Client: The target is a DUF5615 domain-containing protein from Methanomicrobia: MRIVIDENVSYGVVERLRMKGHDVIPISELPARGISDEDVYALTVREQAVLVTRDYHFTNPIRFPAEKTAGIIYIRHGNLKSEEEIMLMENFLHEYDPEVFLGKLVTLYRDSVKIR

The starting antibody Fv, numbered sequentially along each chain, is: VH: QVQLVQSGAEVKKPGSSVKVSCKASGGTYGFNVIGWVRQAPGQGLEWVGSVNVLLDTANYARKFQGRVTITADKSSNIAYMELTSLRFEDTAVYYCARRHRGDPNSEDPSISFGLGVWGQGTTVTVSS VL: QSALTQPPSASGSPGQSVTISCTGTYNDDGEIDDVSWYQQHAGKVPKLMIFEDSLRPSGVPDRFSGSKSGNTASLTVSGLQAEDEADYYCSSSDIDRDKLVFGGGTKLTVL

Modelled complex:
Amino acid sequence: MRIVIDENVSYGVVERLRMKGHDVIPISELPARGISDEDVYALTVREQAVLVTRDYHFTNPIRFPAEKTAGIIYIRHGNLKSEEEIMLMENFLHEYDPEVFLGKLVTLYRDSVKIR
Amino acid sequence: QVQLVQSGAEVKKPGSSVKVSCKASGGTYGFNVIGWVRQAPGQGLEWVGSVNVLLDTANYARKFQGRVTITADKSSNIAYMELTSLRFEDTAVYYCARRHRGDPNSEDPSISFGLGVWGQGTTVTVSS
Amino acid sequence: QSALTQPPSASGSPGQSVTISCTGTYNDDGEIDDVSWYQQHAGKVPKLMIFEDSLRPSGVPDRFSGSKSGNTASLTVSGLQAEDEADYYCSSSDIDRDKLVFGGGTKLTVL
Repeated sequence: MRIVIDENVSYGVVERLRMKGHDVIPISELPARGISDEDVYALTVREQAVLVTRDYHFTNPIRFPAEKTAGIIYIRHGNLKSEEEIMLMENFLHEYDPEVFLGKLVTLYRDSVKIR
Repeated sequence: QVQLVQSGAEVKKPGSSVKVSCKASGGTYGFNVIGWVRQAPGQGLEWVGSVNVLLDTANYARKFQGRVTITADKSSNIAYMELTSLRFEDTAVYYCARRHRGDPNSEDPSISFGLGVWGQGTTVTVSS
Repeated sequence: QSALTQPPSASGSPGQSVTISCTGTYNDDGEIDDVSWYQQHAGKVPKLMIFEDSLRPSGVPDRFSGSKSGNTASLTVSGLQAEDEADYYCSSSDIDRDKLVFGGGTKLTVL
């Protein structure tokens, strides 16, 4: 699966998802600086990818319609340790087939999953 | 499919501790959160706390902070609630419960905060 | 700190509709979220009737419906039957979605 990882997501997520065979495009490894939210979204749409982010702005359905992407996964919990974030992401992608969240907004809480 | 079976009734003296177990069967993986709810005689439902089995993290209601420890053993599918410094007012039925979730590959794949599966309850009586 | 206020009792005749309210008294943004409703018959374990404000678990009749507006949630029981006589509890998550709180309960009597 092709996955764009926003800058605020733990780099351990990039490593773990690559080990599982995903095609990961971490924003932090791009040569350009000052990449806007709109640039991240446009890349996600162009690559037909899943976006993984901790940025609340990507939950806005007018600015960032999830239906044009393979899905937007918003990680919501400010107190997550890096290891916990990695475990949540790995477990979510293990339990949920991509067809379930295709073009949808996923909110990952520590103890809950919401898919719209 | 998921069933929660709790340990048997307990009679305890004030100042002692109780540890109630909750065994899950019909297993699910991942977002397995086991909550604990109590109900004193003639009273309503009261949330005690929960444990996230995947992350091995717990949350407690403020009222119980410092007196309760909630843990889980992932390998045995058993969760535990231990309440210390027991008082007469801790006399209640203690339920374990699991978050409601649909099949991940269904039309409603979310994991709710609603408690969809309940254990049978464990009566804890605190008396002298 | 959250509290949920329910009326202590409600009643209706067979075939009528009854609505039970659940109002948050903690006003952090003025919202309650992920509201659930539980039915408890005397001496029985609670049963989940509504989750995520308005969704029904499999096996719950559609005469049970939930709604939410602002900081008030409602459970409506239509086509009231004798077996609907029970205690009903609402619950909500806190703003961080880490903790749960229950309302005080409503005894529903079918006359």

Consultant: Every structure and effect here comes from computer prediction, with nothing measured in a lab.

Client: What happens with heavy-chain G30S, F31T and L55M together?

Consultant: In CDR-H1, Gly30's backbone hydrogen-bonds to target Glu95, and Phe31 rests against target Leu88 and Val113. Leu55, in CDR-H2, touches target Glu84, Met87, Leu88 and Arg110. The mutant is predicted to weaken binding. Ser30 and Thr31 make no lasting contact, and Met55 loses target Met87. Losing CDR-H1's grip may explain it, but no edit is isolated. The start remains the reference.

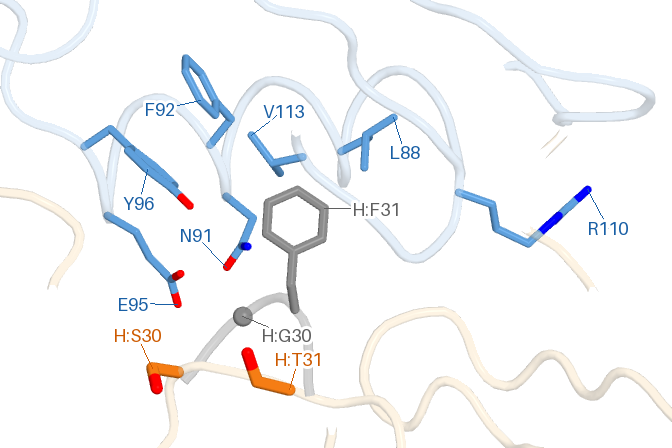
Heavy-chain F31T and G30S near target Leu88, Glu95 and Val113, with old side chains gray, new ones orange and target residues blue. Throughout, dashed lines are the polar contacts of just the one model drawn; only those that persist from model to model count as bonds in the text.

Client: And heavy-chain F31L alone?

Consultant: This again replaces the ring lying against target Leu88 and Val113. Predicted affinity increases, making this the reference. Leu31 touches target Ser112, and its backbone hydrogen-bonds to target Glu95. A smaller side chain that is still hydrophobic may let the loop settle better.

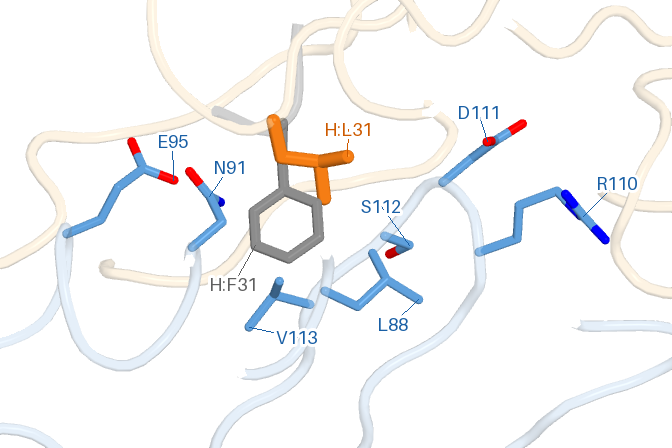
Heavy-chain F31L with target Leu88, Glu95, Ser112 and Val113.

Client: What about heavy-chain G30N?

Consultant: In the reference, Gly30 only grazes target Asn91 and Glu95. The edit is predicted to weaken binding, so it is dropped. Asn30's backbone bonds to target Glu95, but heavy-chain Leu31 loses its own bond there. Despite gains elsewhere, heavy-chain Arg99 also loses a salt bridge to target Asp111. Glycine may permit a backbone shape that other residues disturb.

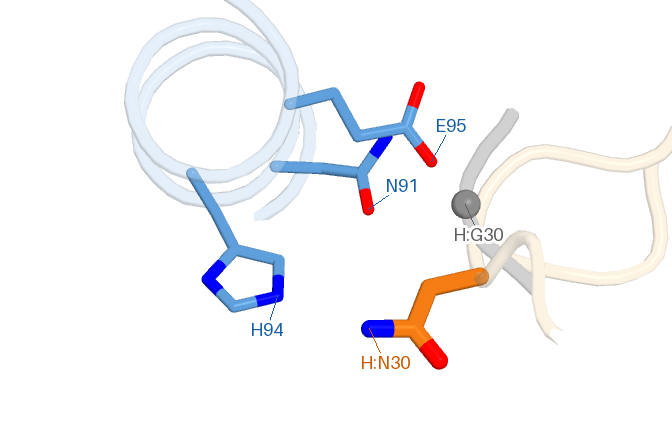
Heavy-chain G30N beside target Asn91, His94 and Glu95.

Client: How does light-chain D29N do?

Consultant: Asp29, in CDR-L1, forms a salt bridge with target Arg76. Predicted affinity is essentially unchanged, and the reference stays. Neutral Asn29 has no stable contact, suggesting that this bridge contributes little, as is common for exposed charge pairs.

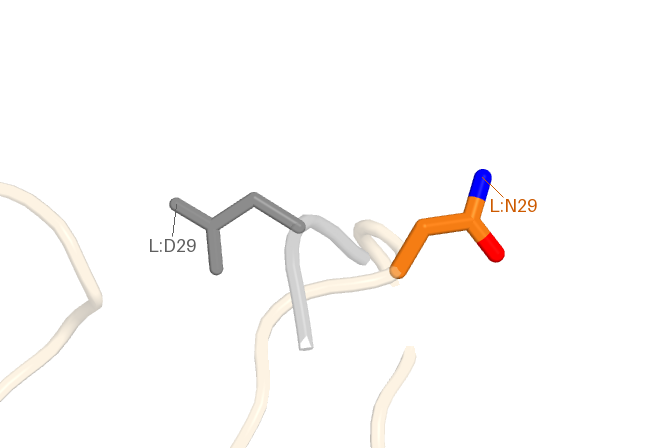
Light-chain D29N, with the old binder overlaid on the new pose and no target residue close enough to draw.

Client: And light-chain I95L?

Consultant: Ile95, in CDR-L3, has no consistent contact with the target. Predicted binding stays about level, so the edit is set aside. Leu95 gains a backbone hydrogen bond to target Arg76, apparently worth little.

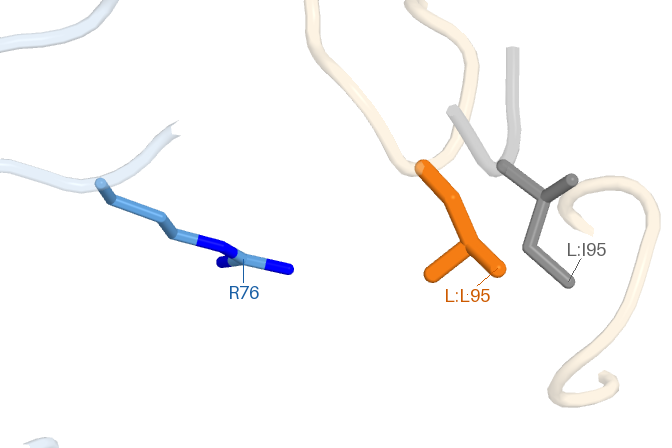
Light-chain I95L near target Arg76.

Client: Suppose I95L comes with light-chain R97N and heavy-chain R99N?

Consultant: Light-chain Ile95 is disengaged, while Arg97 leans on target Tyr109, close to the similarly charged target Lys114. Heavy-chain Arg99, in CDR-H3, pairs with target Asp111. Together they are predicted to strengthen binding, and all three enter the reference.

Leu95 now covers target Tyr109, while Asn97 and Asn99 merely brush target His77 and Asp111, respectively. Heavy-chain Tyr29 also gains contact with target His94. Relieving repulsion while keeping the tyrosine covered could outweigh the lost salt bridge, though no edit can take sole credit.

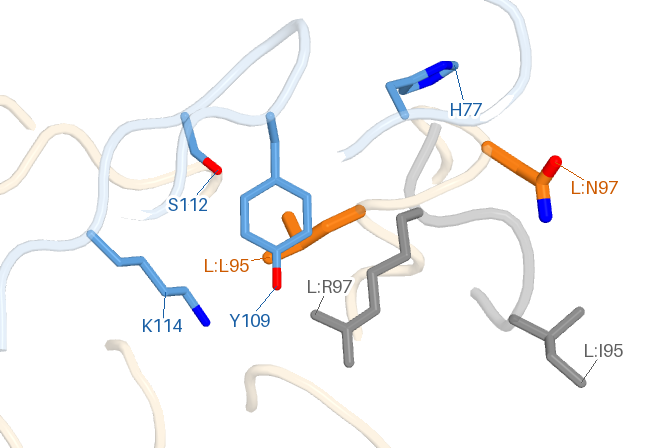
Light-chain R97N and I95L with target His77, Tyr109, Ser112 and Lys114, the old binder overlaid on the new pose.

Client: What of heavy-chain Y29F and S50V with light-chain D96E?

Consultant: Heavy-chain Tyr29 hydrogen-bonds to and rests on target His94, and Ser50 skims target Asp111. Light-chain Asp96 forms a salt bridge with target Arg76 and a backbone bond to target His77. Predicted affinity decreases sharply, and the reference stands. The antibody adopts a different pose, in which none of the new residues holds a contact. Removing two hydroxyls and lengthening an acid may upset the polar fit, but their effects cannot be separated.

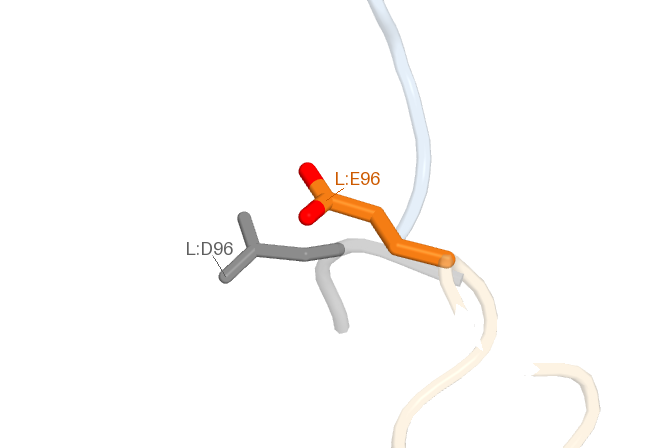
Light-chain D96E, with the old binder overlaid on the new pose and no target residue near enough to show.

Client: How about heavy-chain A58T and F113M with light-chain D98P?

Consultant: Heavy-chain Ala58 makes no steady contact, and Phe113 lies against target Asp111. Light-chain Asp98 hydrogen-bonds to target His77 and pairs with target Arg110, but also presses against the negative target Asp111. This mutant is predicted to strengthen binding and becomes the reference.

Thr58 stays disengaged, Met113 keeps the Asp111 contact, and Pro98 fits against target Arg110 and Asp111. Heavy-chain Ser110 gains a bond to target Val113's backbone, while heavy-chain Tyr29 loses its His94 bond. Proline may help by removing repulsion and stiffening CDR-L3, although the gain belongs to the trio.

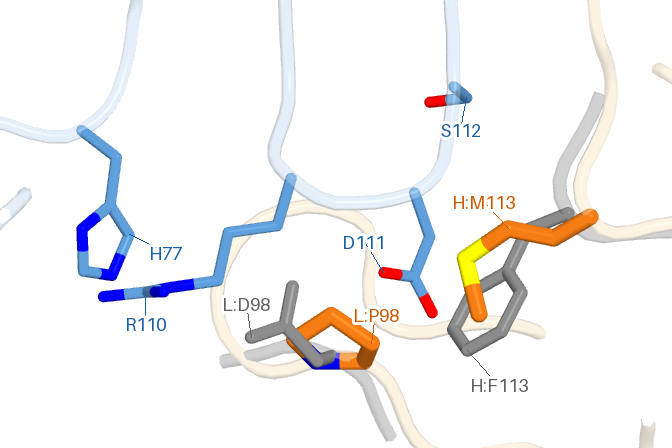
Light-chain D98P and heavy-chain F113M with target His77, Arg110, Asp111 and Ser112.

Client: And heavy-chain Y29S with light-chain D29I and E31D?

Consultant: Heavy-chain Tyr29 now just grazes target Glu95, and neither light-chain residue holds a contact. Predicted affinity hardly moves, so the reference is kept. Ser29 grazes the same glutamate, while Ile29 and Asp31 remain free. These positions seem peripheral in this pose.

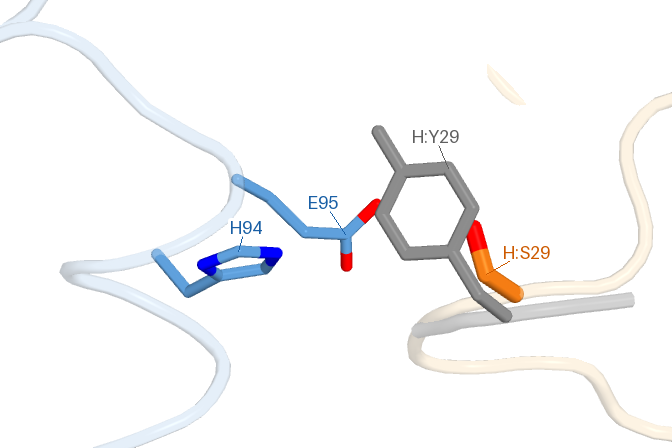
Heavy-chain Y29S near target His94 and Glu95.

Client: What does heavy-chain E107P do?

Consultant: Glu107 lies in CDR-H3 without a lasting target contact. The edit is predicted to leave binding much the same and is not kept. Pro107 makes no contact either, so this spot apparently tolerates losing both charge and flexibility.

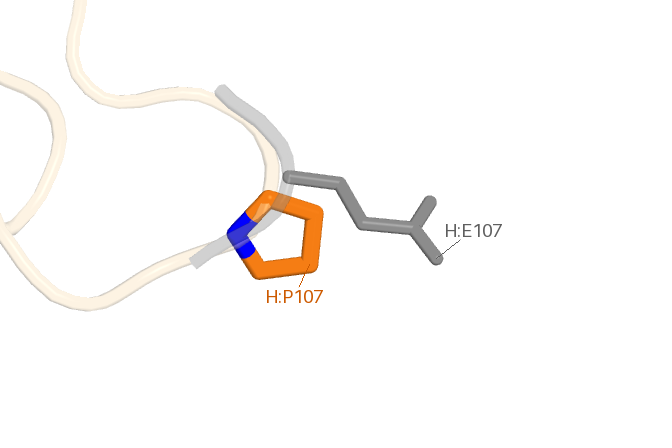
Heavy-chain E107P, with no target residue close enough to draw.

Client: And heavy-chain P104V, in the same loop?

Consultant: Pro104 only lightly touches target Glu95 and Val100. Predicted affinity decreases greatly, and the reference stays. The mutant's placement is too uncertain to assign new contacts. Such faint original contacts do not explain the drop; proline's ring may hold CDR-H3 in shape.

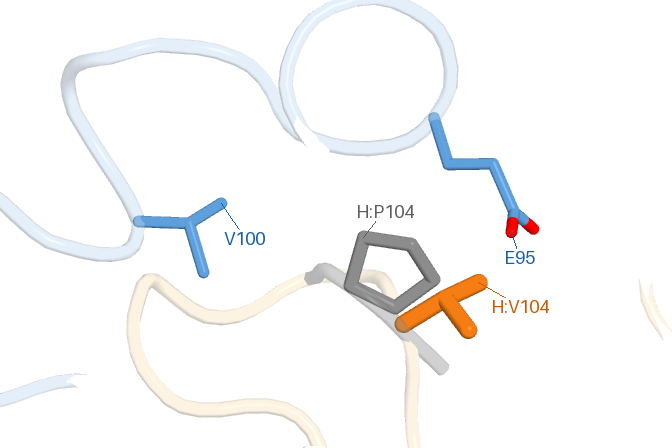
Heavy-chain P104V with target Glu95 and Val100, the mutant overlaid on the reference's pose.

Client: What about heavy-chain T57A?

Consultant: Thr57, in CDR-H2, brushes target Glu84. No clear change in binding is predicted, so Thr57 stays. Ala57 and heavy-chain Leu55 and Asn59 all pick up target Arg110, while heavy-chain Leu31 loses target Asp111 and Ser112. The gains and losses may cancel.

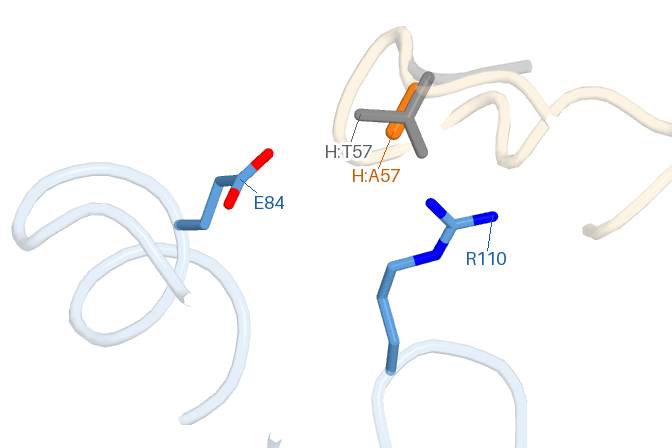
Heavy-chain T57A with target Glu84 and Arg110.

Client: How does light-chain L95D fare?

Consultant: Leu95 rests on target Tyr109. Predicted affinity holds roughly steady, leaving the reference in place. Asp95 keeps that contact, adding a hydrogen bond to target Ser112 and a salt bridge to target Lys114. The cost of stripping water from the acid may offset these bonds, and heavy-chain Met113 also loses target Asp111.

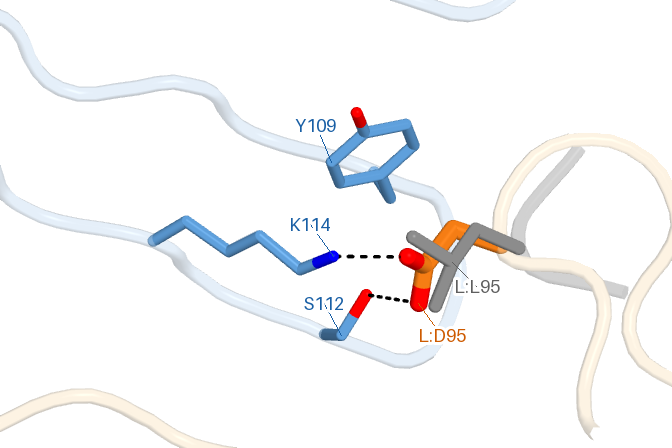
Light-chain L95D with target Tyr109, Ser112 and Lys114.

Client: And heavy-chain N52S and I111L with light-chain E52H?

Consultant: Heavy-chain Asn52 hydrogen-bonds to target Asp111 and the backbone of target Arg110. Heavy-chain Ile111 lies against target Tyr96 and Val113, pairing backbones with the latter. Light-chain Glu52 grazes target Lys114. The mutant is predicted to weaken binding greatly and is dropped.

Ser52 keeps only the Asp111 bond. Leu111 retains Val113 but trades Tyr96 for target Ser112, and His52 rests on target Lys114. Heavy-chain Leu31 also loses its bond to target Glu95. Several anchors seem to loosen together, so no single edit can be blamed.

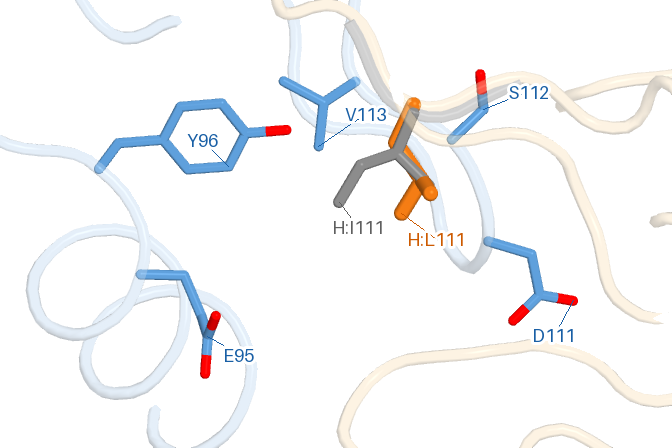
Heavy-chain I111L with target Glu95, Tyr96, Asp111, Ser112 and Val113.

Client: Which design is best overall?

Consultant: The current reference, with heavy-chain F31L, A58T, R99N and F113M and light-chain I95L, R97N and D98P. Its predicted affinity is far above the start's, and its interface is modelled confidently: VH: QVQLVQSGAEVKKPGSSVKVSCKASGGTYGLNVIGWVRQAPGQGLEWVGSVNVLLDTTNYARKFQGRVTITADKSSNIAYMELTSLRFEDTAVYYCARNHRGDPNSEDPSISMGLGVWGQGTTVTVSS VL: QSALTQPPSASGSPGQSVTISCTGTYNDDGEIDDVSWYQQHAGKVPKLMIFEDSLRPSGVPDRFSGSKSGNTASLTVSGLQAEDEADYYCSSSDLDNPKLVFGGGTKLTVL

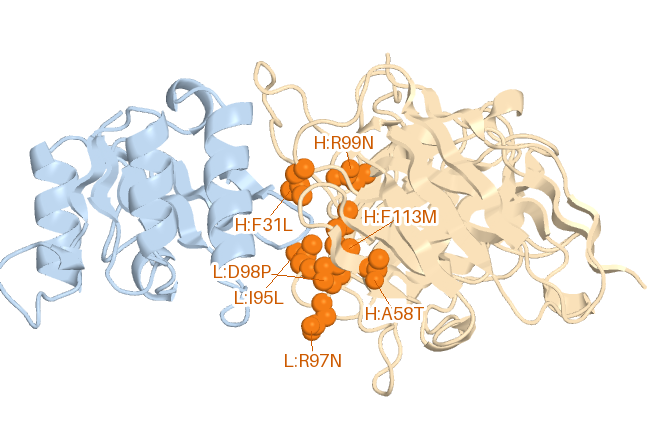
The whole final complex, with the target pale blue, the binder pale orange and side chains that differ from the start as orange spheres.

Client: So what does this target want from a binder?

Consultant: The predictions favor heavy-chain Pro109, Ser110 and Ile111 running along the target's Val113–Ile115 strand, supplying backbone pairing, a hydroxyl and hydrophobic cover that reaches target Tyr96 and Val100. On the target's helical surface, heavy-chain Leu54 and Leu55 cover Glu84, Met87, Leu88 and Asn91, while heavy-chain Arg101 and Leu31's backbone hold target Glu95.

Around target Arg110 and Asp111, they favor heavy-chain Asn52's hydrogen bonds amid uncharged neighbors: heavy-chain Val33 and Met113 and light-chain Pro98. Light-chain Asp34 and Asp96 complement target Lys114 and Arg76, and either leucine or aspartate at light-chain 95 suits target Tyr109.

They argue against replacing heavy-chain Gly30 or Pro104 and, more tentatively, against disturbing heavy-chain Asn52, heavy-chain Ile111 or light-chain Asp96, or placing like charges beside target Lys114 and Asp111. Extra polar bonds alone do not reliably raise predicted affinity.